Interviewer: The target is a KTSC domain-containing protein from Chloroflexota, with this sequence: MDDISTHTLAESDSYAIWTTVEDDGETIYHFELGSVTLHFFKEEWDELTGLIQAAANGGGSSKKRR

The starting binder is an antibody Fv: VH: EVQLVESGGGLVQPGRSLRLSCTASGFTFSNAFMSWVRQAPGKGLEWVAEIKNKANNYHTEYAESVKGRFTISRDDSKSIVYLQMNSLRTEDTALYYCTRDRISFFIRELLQTQHFDVWGKGTTVTVSS VL: DIQMTQSPSSVSASVGDRVTITCRASQSIDKKLNWYQQKPGKAPKLLITAASYVQSGVPSRFSGSGSGTDFTLTISSLQPEDFASYFCQQADSYPATFGGGTKVEME

Designer: All structures and binding effects here are computational predictions, with no experimental measurements behind them.

Interviewer: Numbering each chain sequentially, the first step is R to N at heavy position 102. Does it weaken or strengthen the association?

Designer: It is predicted to weaken it. Heavy R102, in CDR-H3, forms a salt bridge with target E32 and rests against target S35. Asparagine is shorter and uncharged, so it cannot keep that bridge, but the variant has no reliable modelled pose to confirm the cause. The starting design remains the parent.

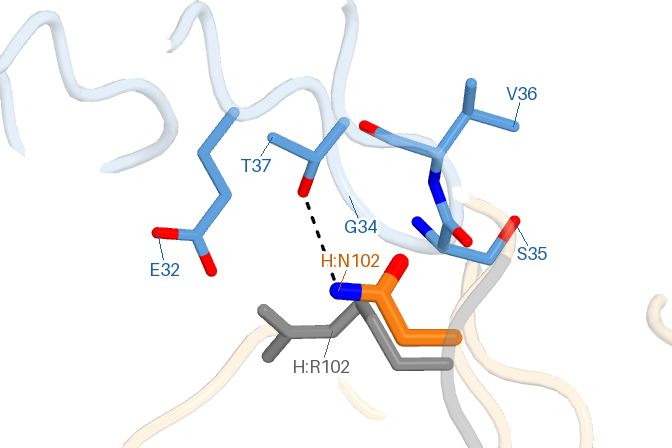
R to N at heavy position 102, with the old side chain gray, the new one orange, and target E32, S35 and their neighbours blue. In every panel, a dashed line is a polar contact in that particular model; only those that persist from model to model count as bonds in the text.

Interviewer: How would N to L at heavy position 31, together with R to H at heavy position 100, change the interaction?

Designer: It would be expected to strengthen it. In CDR-H1, heavy N31 lies against target G34, whereas leucine only grazes G34 and S35. In CDR-H3, heavy R100 has no lasting target contact, whereas histidine hydrogen-bonds to target S35. Elsewhere, heavy R108 gains a salt bridge with target E43, while heavy F33 and S104 lose their packing against target S35 and H39, respectively. The new polar contacts may outweigh those losses, but neither mutation can take the credit alone. Both go into the parent.

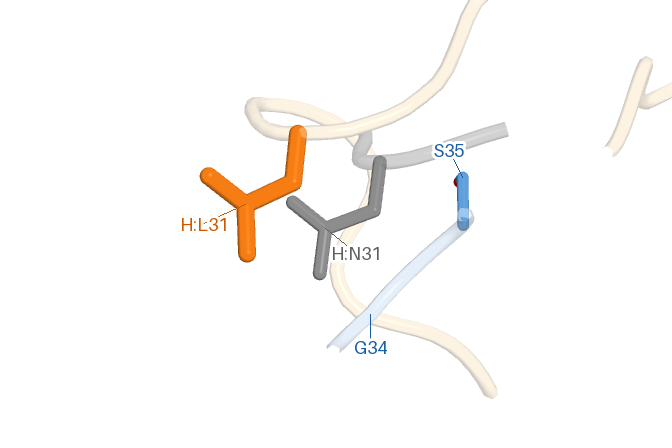
N to L at heavy position 31, beside target G34 and S35.

Interviewer: Is binding worse or better with F to Q at heavy position 105?

Designer: Far worse, by prediction. Heavy F105 pairs its backbone with target T37 and H39, as neighbouring strands do in a sheet, and lays its ring against target L38. The glutamine variant cannot be placed with confidence. A polar amide is plausibly a poor partner for that leucine.

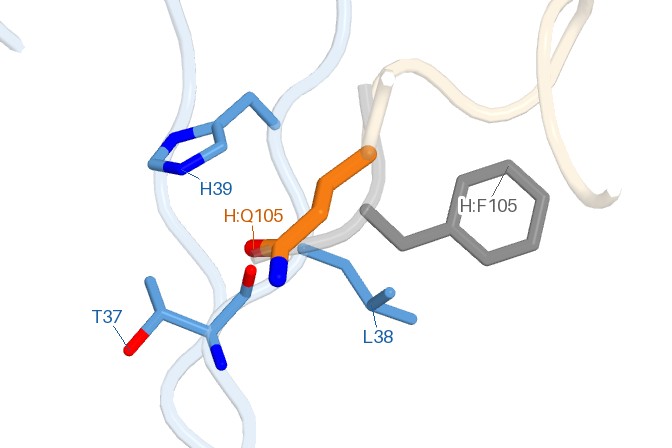
F to Q at heavy position 105, with target T37, L38 and H39.

Interviewer: Say we put in S to Y at heavy position 104. Gain, loss, or no real change?

Designer: A large predicted loss. Heavy S104, in the same stretch of CDR-H3, hydrogen-bonds to target H39. No dependable pose emerges with tyrosine, so I can only infer that its ring is too bulky for a spot that suits a small hydroxyl.

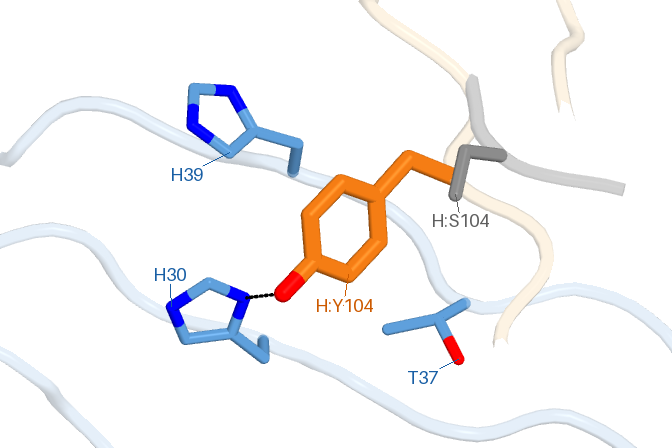
S to Y at heavy position 104, with target H30, T37 and H39.

Interviewer: Does R to H at heavy position 102 weaken or strengthen the association?

Designer: It strengthens it in the model. In this parent, heavy R102 touches target E32 and S35, forms the salt bridge with E32, and hydrogen-bonds to target T37 and the G34 backbone. Histidine gives up the bridge but keeps a bond to T37, bonds to the backbone of target S35 and T37, and nestles against S35 and V36. Light S56 and S60 also gain contact with target W18 and I4, respectively, while light R61 and Q79 leave target M1.

So the salt bridge seems dispensable. Given the asparagine result, the fit of the ring probably matters more than simply being shorter and polar. Heavy H102 joins the parent.

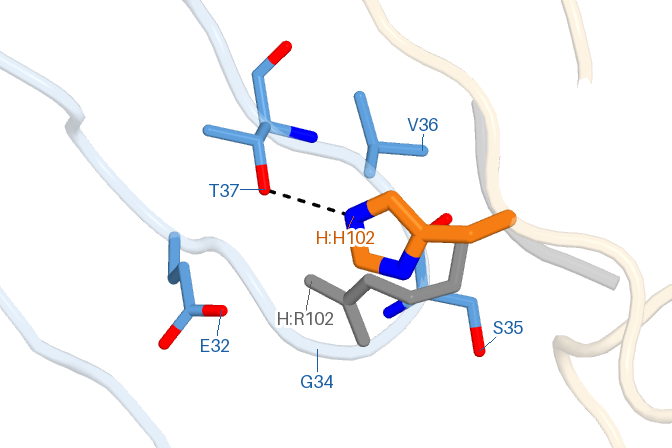
R to H at heavy position 102, with target E32 and G34 through T37.

Interviewer: How would F to S at heavy position 105 change the interaction?

Designer: It would weaken it greatly, according to the prediction. Serine has little surface to replace the ring against target L38, and losing that support may unsettle the backbone pairing with target T37 and H39. That is an inference, since the variant's placement is uncertain.

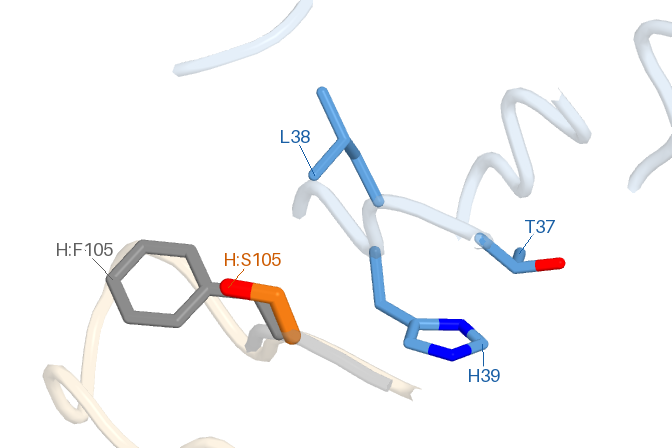
F to S at heavy position 105, near target T37, L38 and H39.

Interviewer: Is binding worse or better with R to H at heavy position 108?

Designer: Predicted binding is much worse. Heavy R108, further along CDR-H3, forms salt bridges with target E26, E43 and E44 and leans on F41 and E44. Histidine keeps the F41 contact and hydrogen-bonds to E44, but the bridges disappear, and light S60 loses target I4. A shorter, mostly neutral side chain seems ill suited to this acidic patch.

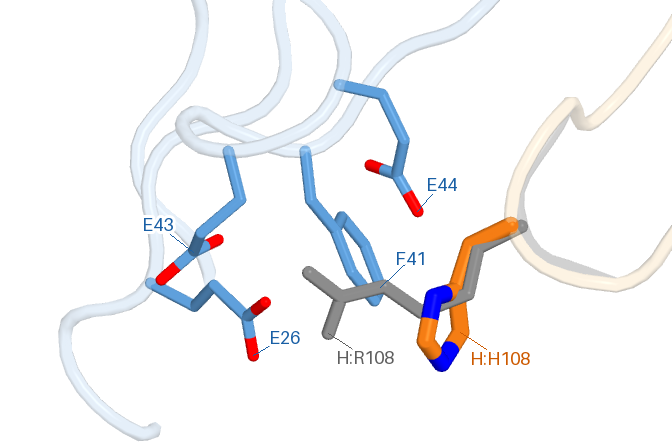
R to H at heavy position 108, with target E26, F41, E43 and E44.

Interviewer: Suppose it is R to Q at heavy position 108. Gain, loss, or no real change?

Designer: A large computed loss. Glutamine still lies against target F41 and E44, as arginine does, but forms no salt bridges. Because the packing survives, the missing positive charge is the likely cause.

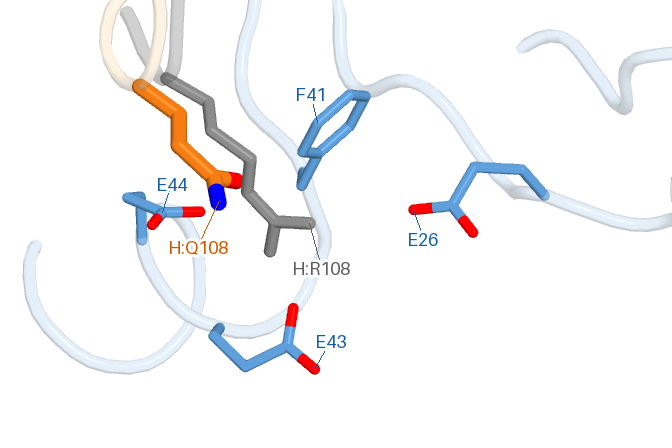
R to Q at heavy position 108, among target E26, F41, E43 and E44.

Interviewer: Does I to L at heavy position 107 weaken or strengthen the association?

Designer: It is predicted to weaken it sharply. Both residues pair this part of the CDR-H3 backbone with target H39 and touch target F40. Leucine loses isoleucine's contact with target E44, and light S60 loses target I4. Branching next to the backbone may help isoleucine hold a strand shape, but these modest contact changes don't explain so large an effect.

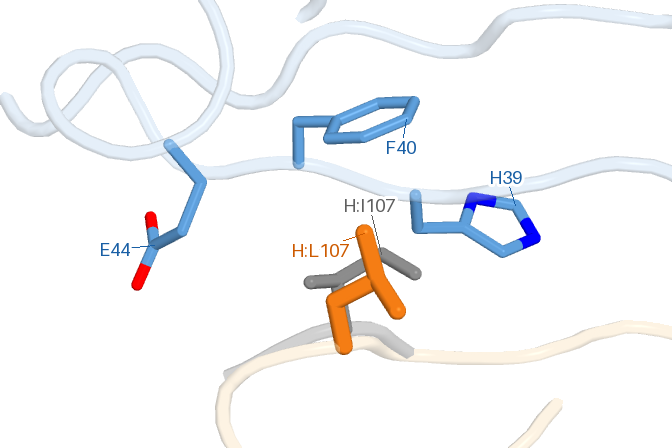
I to L at heavy position 107, with target H39, F40 and E44.

Interviewer: How would F to S at heavy position 106, plus S to Q at light position 56, change the interaction?

Designer: The pair would be expected to weaken it. Heavy F106, in CDR-H3, sits against target H39, which serine hardly reaches. Light position 56, in CDR-L2, touches target W18 with either residue. New contacts form between heavy H102 and target E32, light Y53 and target H30, and light V54 and target S5. However, heavy H102 loses its bond to the target S35 backbone, and light S60 loses target I4. I suspect the missing ring, though this step alone cannot separate the mutations. Neither is kept.

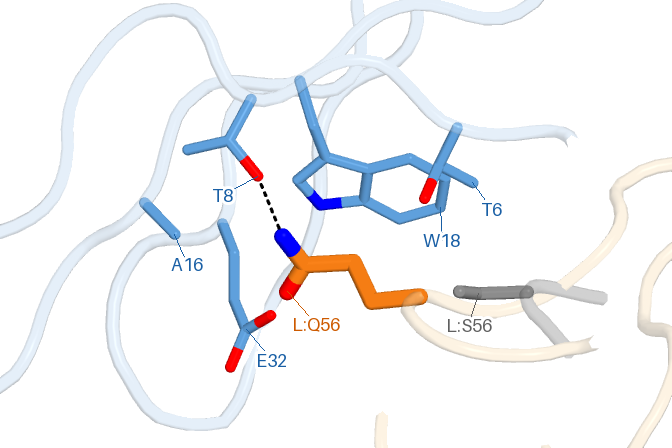
S to Q at light position 56, with target T6, T8, A16, W18 and E32.

Interviewer: Is binding worse or better with A to T at heavy position 32?

Designer: Worse, as modelled. Either residue at this CDR-H1 position only brushes target S35, but the contacts around that serine shift. Heavy L31 gains a backbone hydrogen bond to it, while heavy H100 stops packing against it and heavy H102 loses the bond to its backbone. The larger threonine may disturb how the histidines sit.

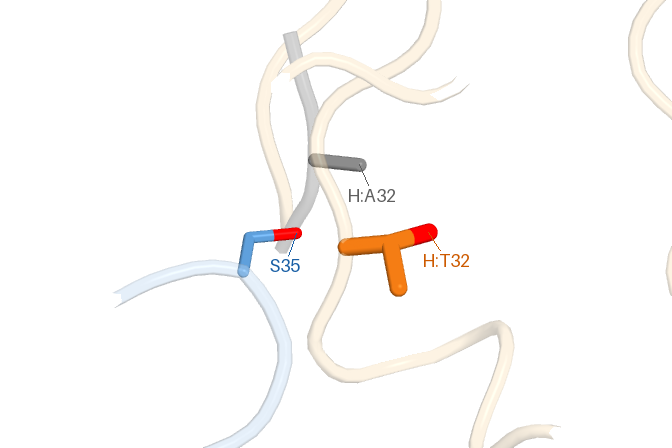
A to T at heavy position 32, beside target S35.

Interviewer: Say we introduce F to R at heavy position 105. Gain, loss, or no real change?

Designer: A predicted loss, though milder than with glutamine or serine. Arginine preserves the backbone bonds to target T37 and H39 and the contact with L38, while light S56 loses target W18. Its long hydrocarbon stem may partly stand in for a hydrophobic residue.

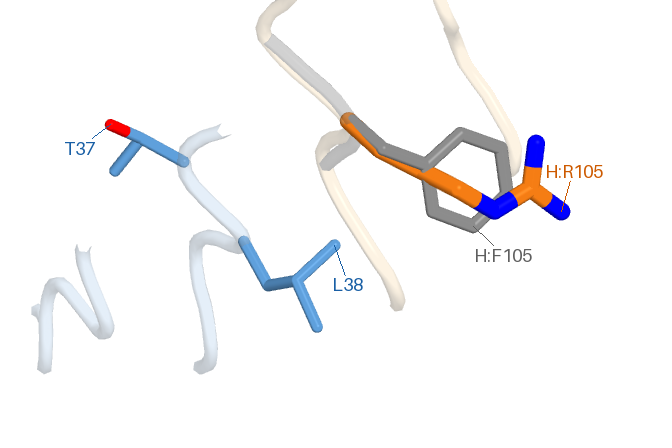
F to R at heavy position 105, with target T37 and L38.

Interviewer: Does F to S at heavy position 106, on its own, weaken or strengthen the association?

Designer: It weakens the computed association greatly. Serine only skims target H39 and F41, where the ring rested firmly on H39. Heavy H102 loses its bond to the target S35 backbone, and light S56 and S60 lose target W18 and I4. Heavy H102 does gain contact with target E32, light Y53 with target H30, and the light V58 backbone with that of target S5, apparently without compensating. The earlier pair fares less badly, suggesting that light Q56 softens the loss of the ring.

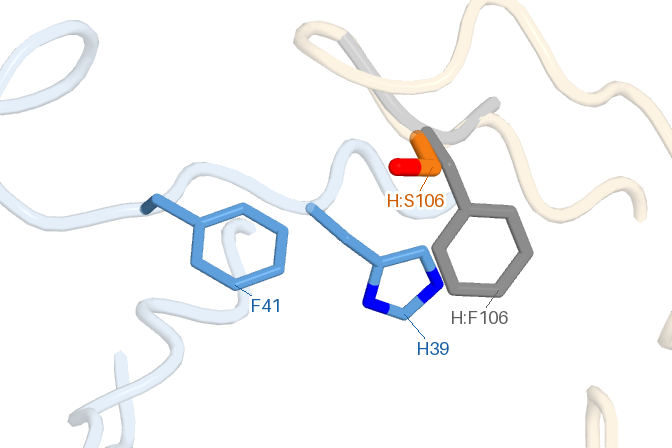
F to S at heavy position 106, with target H39 and F41.

Interviewer: How would R to F at heavy position 108 change the interaction?

Designer: It would weaken it severely, the prediction says. Phenylalanine touches target E44 but loses the F41 contact and every salt bridge to the acidic patch, although heavy F105 gains contact with target V36. Taken with histidine and glutamine, this suggests that neither bulk nor hydrogen bonding replaces the charge.

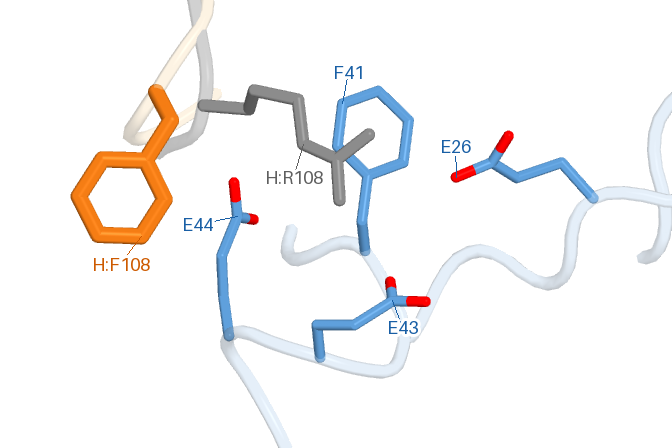
R to F at heavy position 108, near target E26, F41, E43 and E44.

Interviewer: Is binding worse or better with S to T at heavy position 104?

Designer: Far worse, in the model. Threonine retains a hydroxyl like the one serine offers target H39, yet the variant has no trustworthy pose. Considering tyrosine too, I infer that even an added methyl group may crowd this spot.

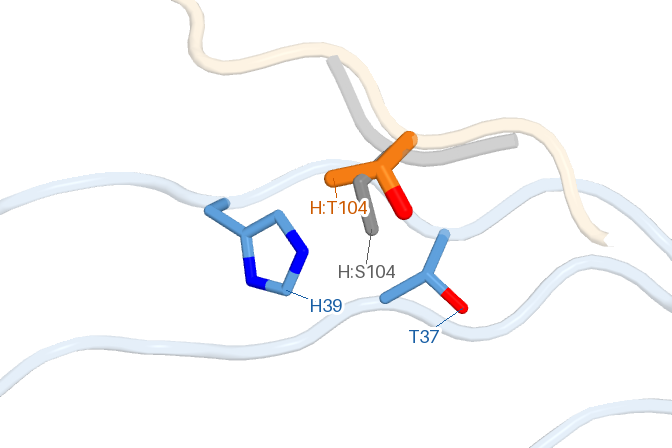
S to T at heavy position 104, with target T37 and H39.

Interviewer: Suppose we make F to I at heavy position 105. Gain, loss, or no real change?

Designer: A predicted gain. Isoleucine keeps the backbone pairing with target T37 and H39 and the packing against L38, while light S60 loses target I4, so the contacts alone don't explain it. Isoleucine is hydrophobic, unlike glutamine, serine and arginine, and its branched shape may suit a strand better than phenylalanine's. Heavy I105 enters the parent.

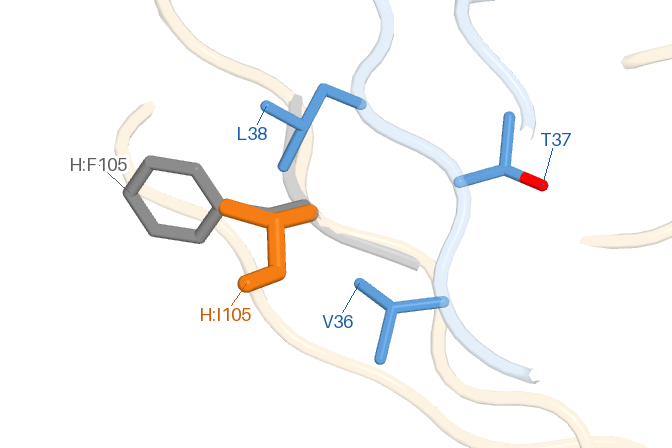
F to I at heavy position 105, with target V36, T37 and L38.

Interviewer: Does S to I at light position 52 weaken or strengthen the association?

Designer: Neither; predicted binding is about the same. This CDR-L2 position makes no persistent target contact with either residue, which probably explains the indifference. Heavy R108 picks up packing against target E44 without evident benefit, and the parent stays as it is.

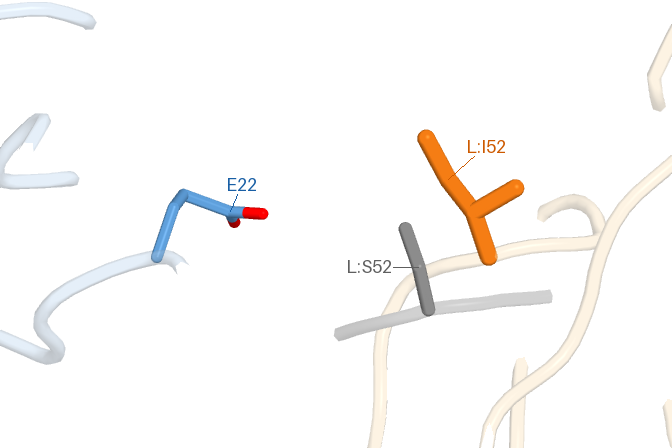
S to I at light position 52, with target E22.

Interviewer: Which design ranks highest overall?

Designer: The one whose heavy chain carries N to L at position 31, R to H at positions 100 and 102, and F to I at position 105. It is predicted to bind far better than the start, with a confidently modelled interface. Its sequence is: VH: EVQLVESGGGLVQPGRSLRLSCTASGFTFSLAFMSWVRQAPGKGLEWVAEIKNKANNYHTEYAESVKGRFTISRDDSKSIVYLQMNSLRTEDTALYYCTHDHISIFIRELLQTQHFDVWGKGTTVTVSS VL: DIQMTQSPSSVSASVGDRVTITCRASQSIDKKLNWYQQKPGKAPKLLITAASYVQSGVPSRFSGSGSGTDFTLTISSLQPEDFASYFCQQADSYPATFGGGTKVEME

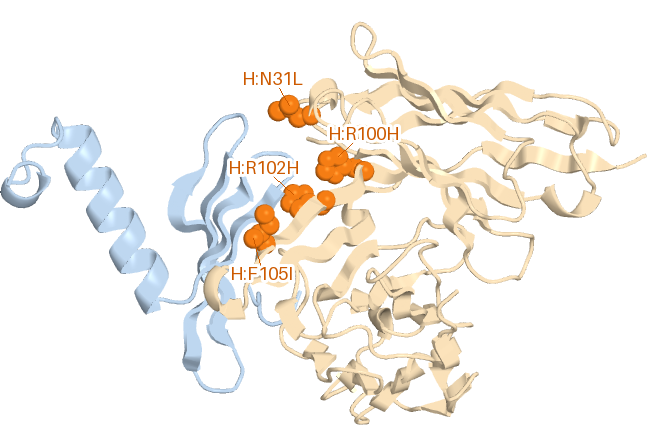
The whole final complex, with the target pale blue, the binder pale orange, and side chains that differ from the start as orange spheres.

Interviewer: What does this target want from a binder?

Designer: The predictions favor a CDR-H3 that runs alongside target S35 through H39, pairing backbones through heavy positions 103, 105 and 107. Isoleucines there meet target V36, L38 and F40. Between them, the preference is for a small serine at heavy 104 and a phenylalanine ring at heavy 106, both against target H39.

At one end, heavy H102 hydrogen-bonds to target T37 and heavy H100 to target S35, though H100 is supported only in combination with heavy L31. At the other, heavy R108 supplies positive charge to target E43 and E44. Light Y53, S56 and V58 add contacts with target I28, W18 and S5, respectively.

On the heavy chain, the predictions argue against removing the charge at 108, putting polar residues at 105, shrinking 106 to serine, or using asparagine at 102. They also disfavor mutations that look conservative: A to T at position 32, S to T at position 104, and I to L at position 107.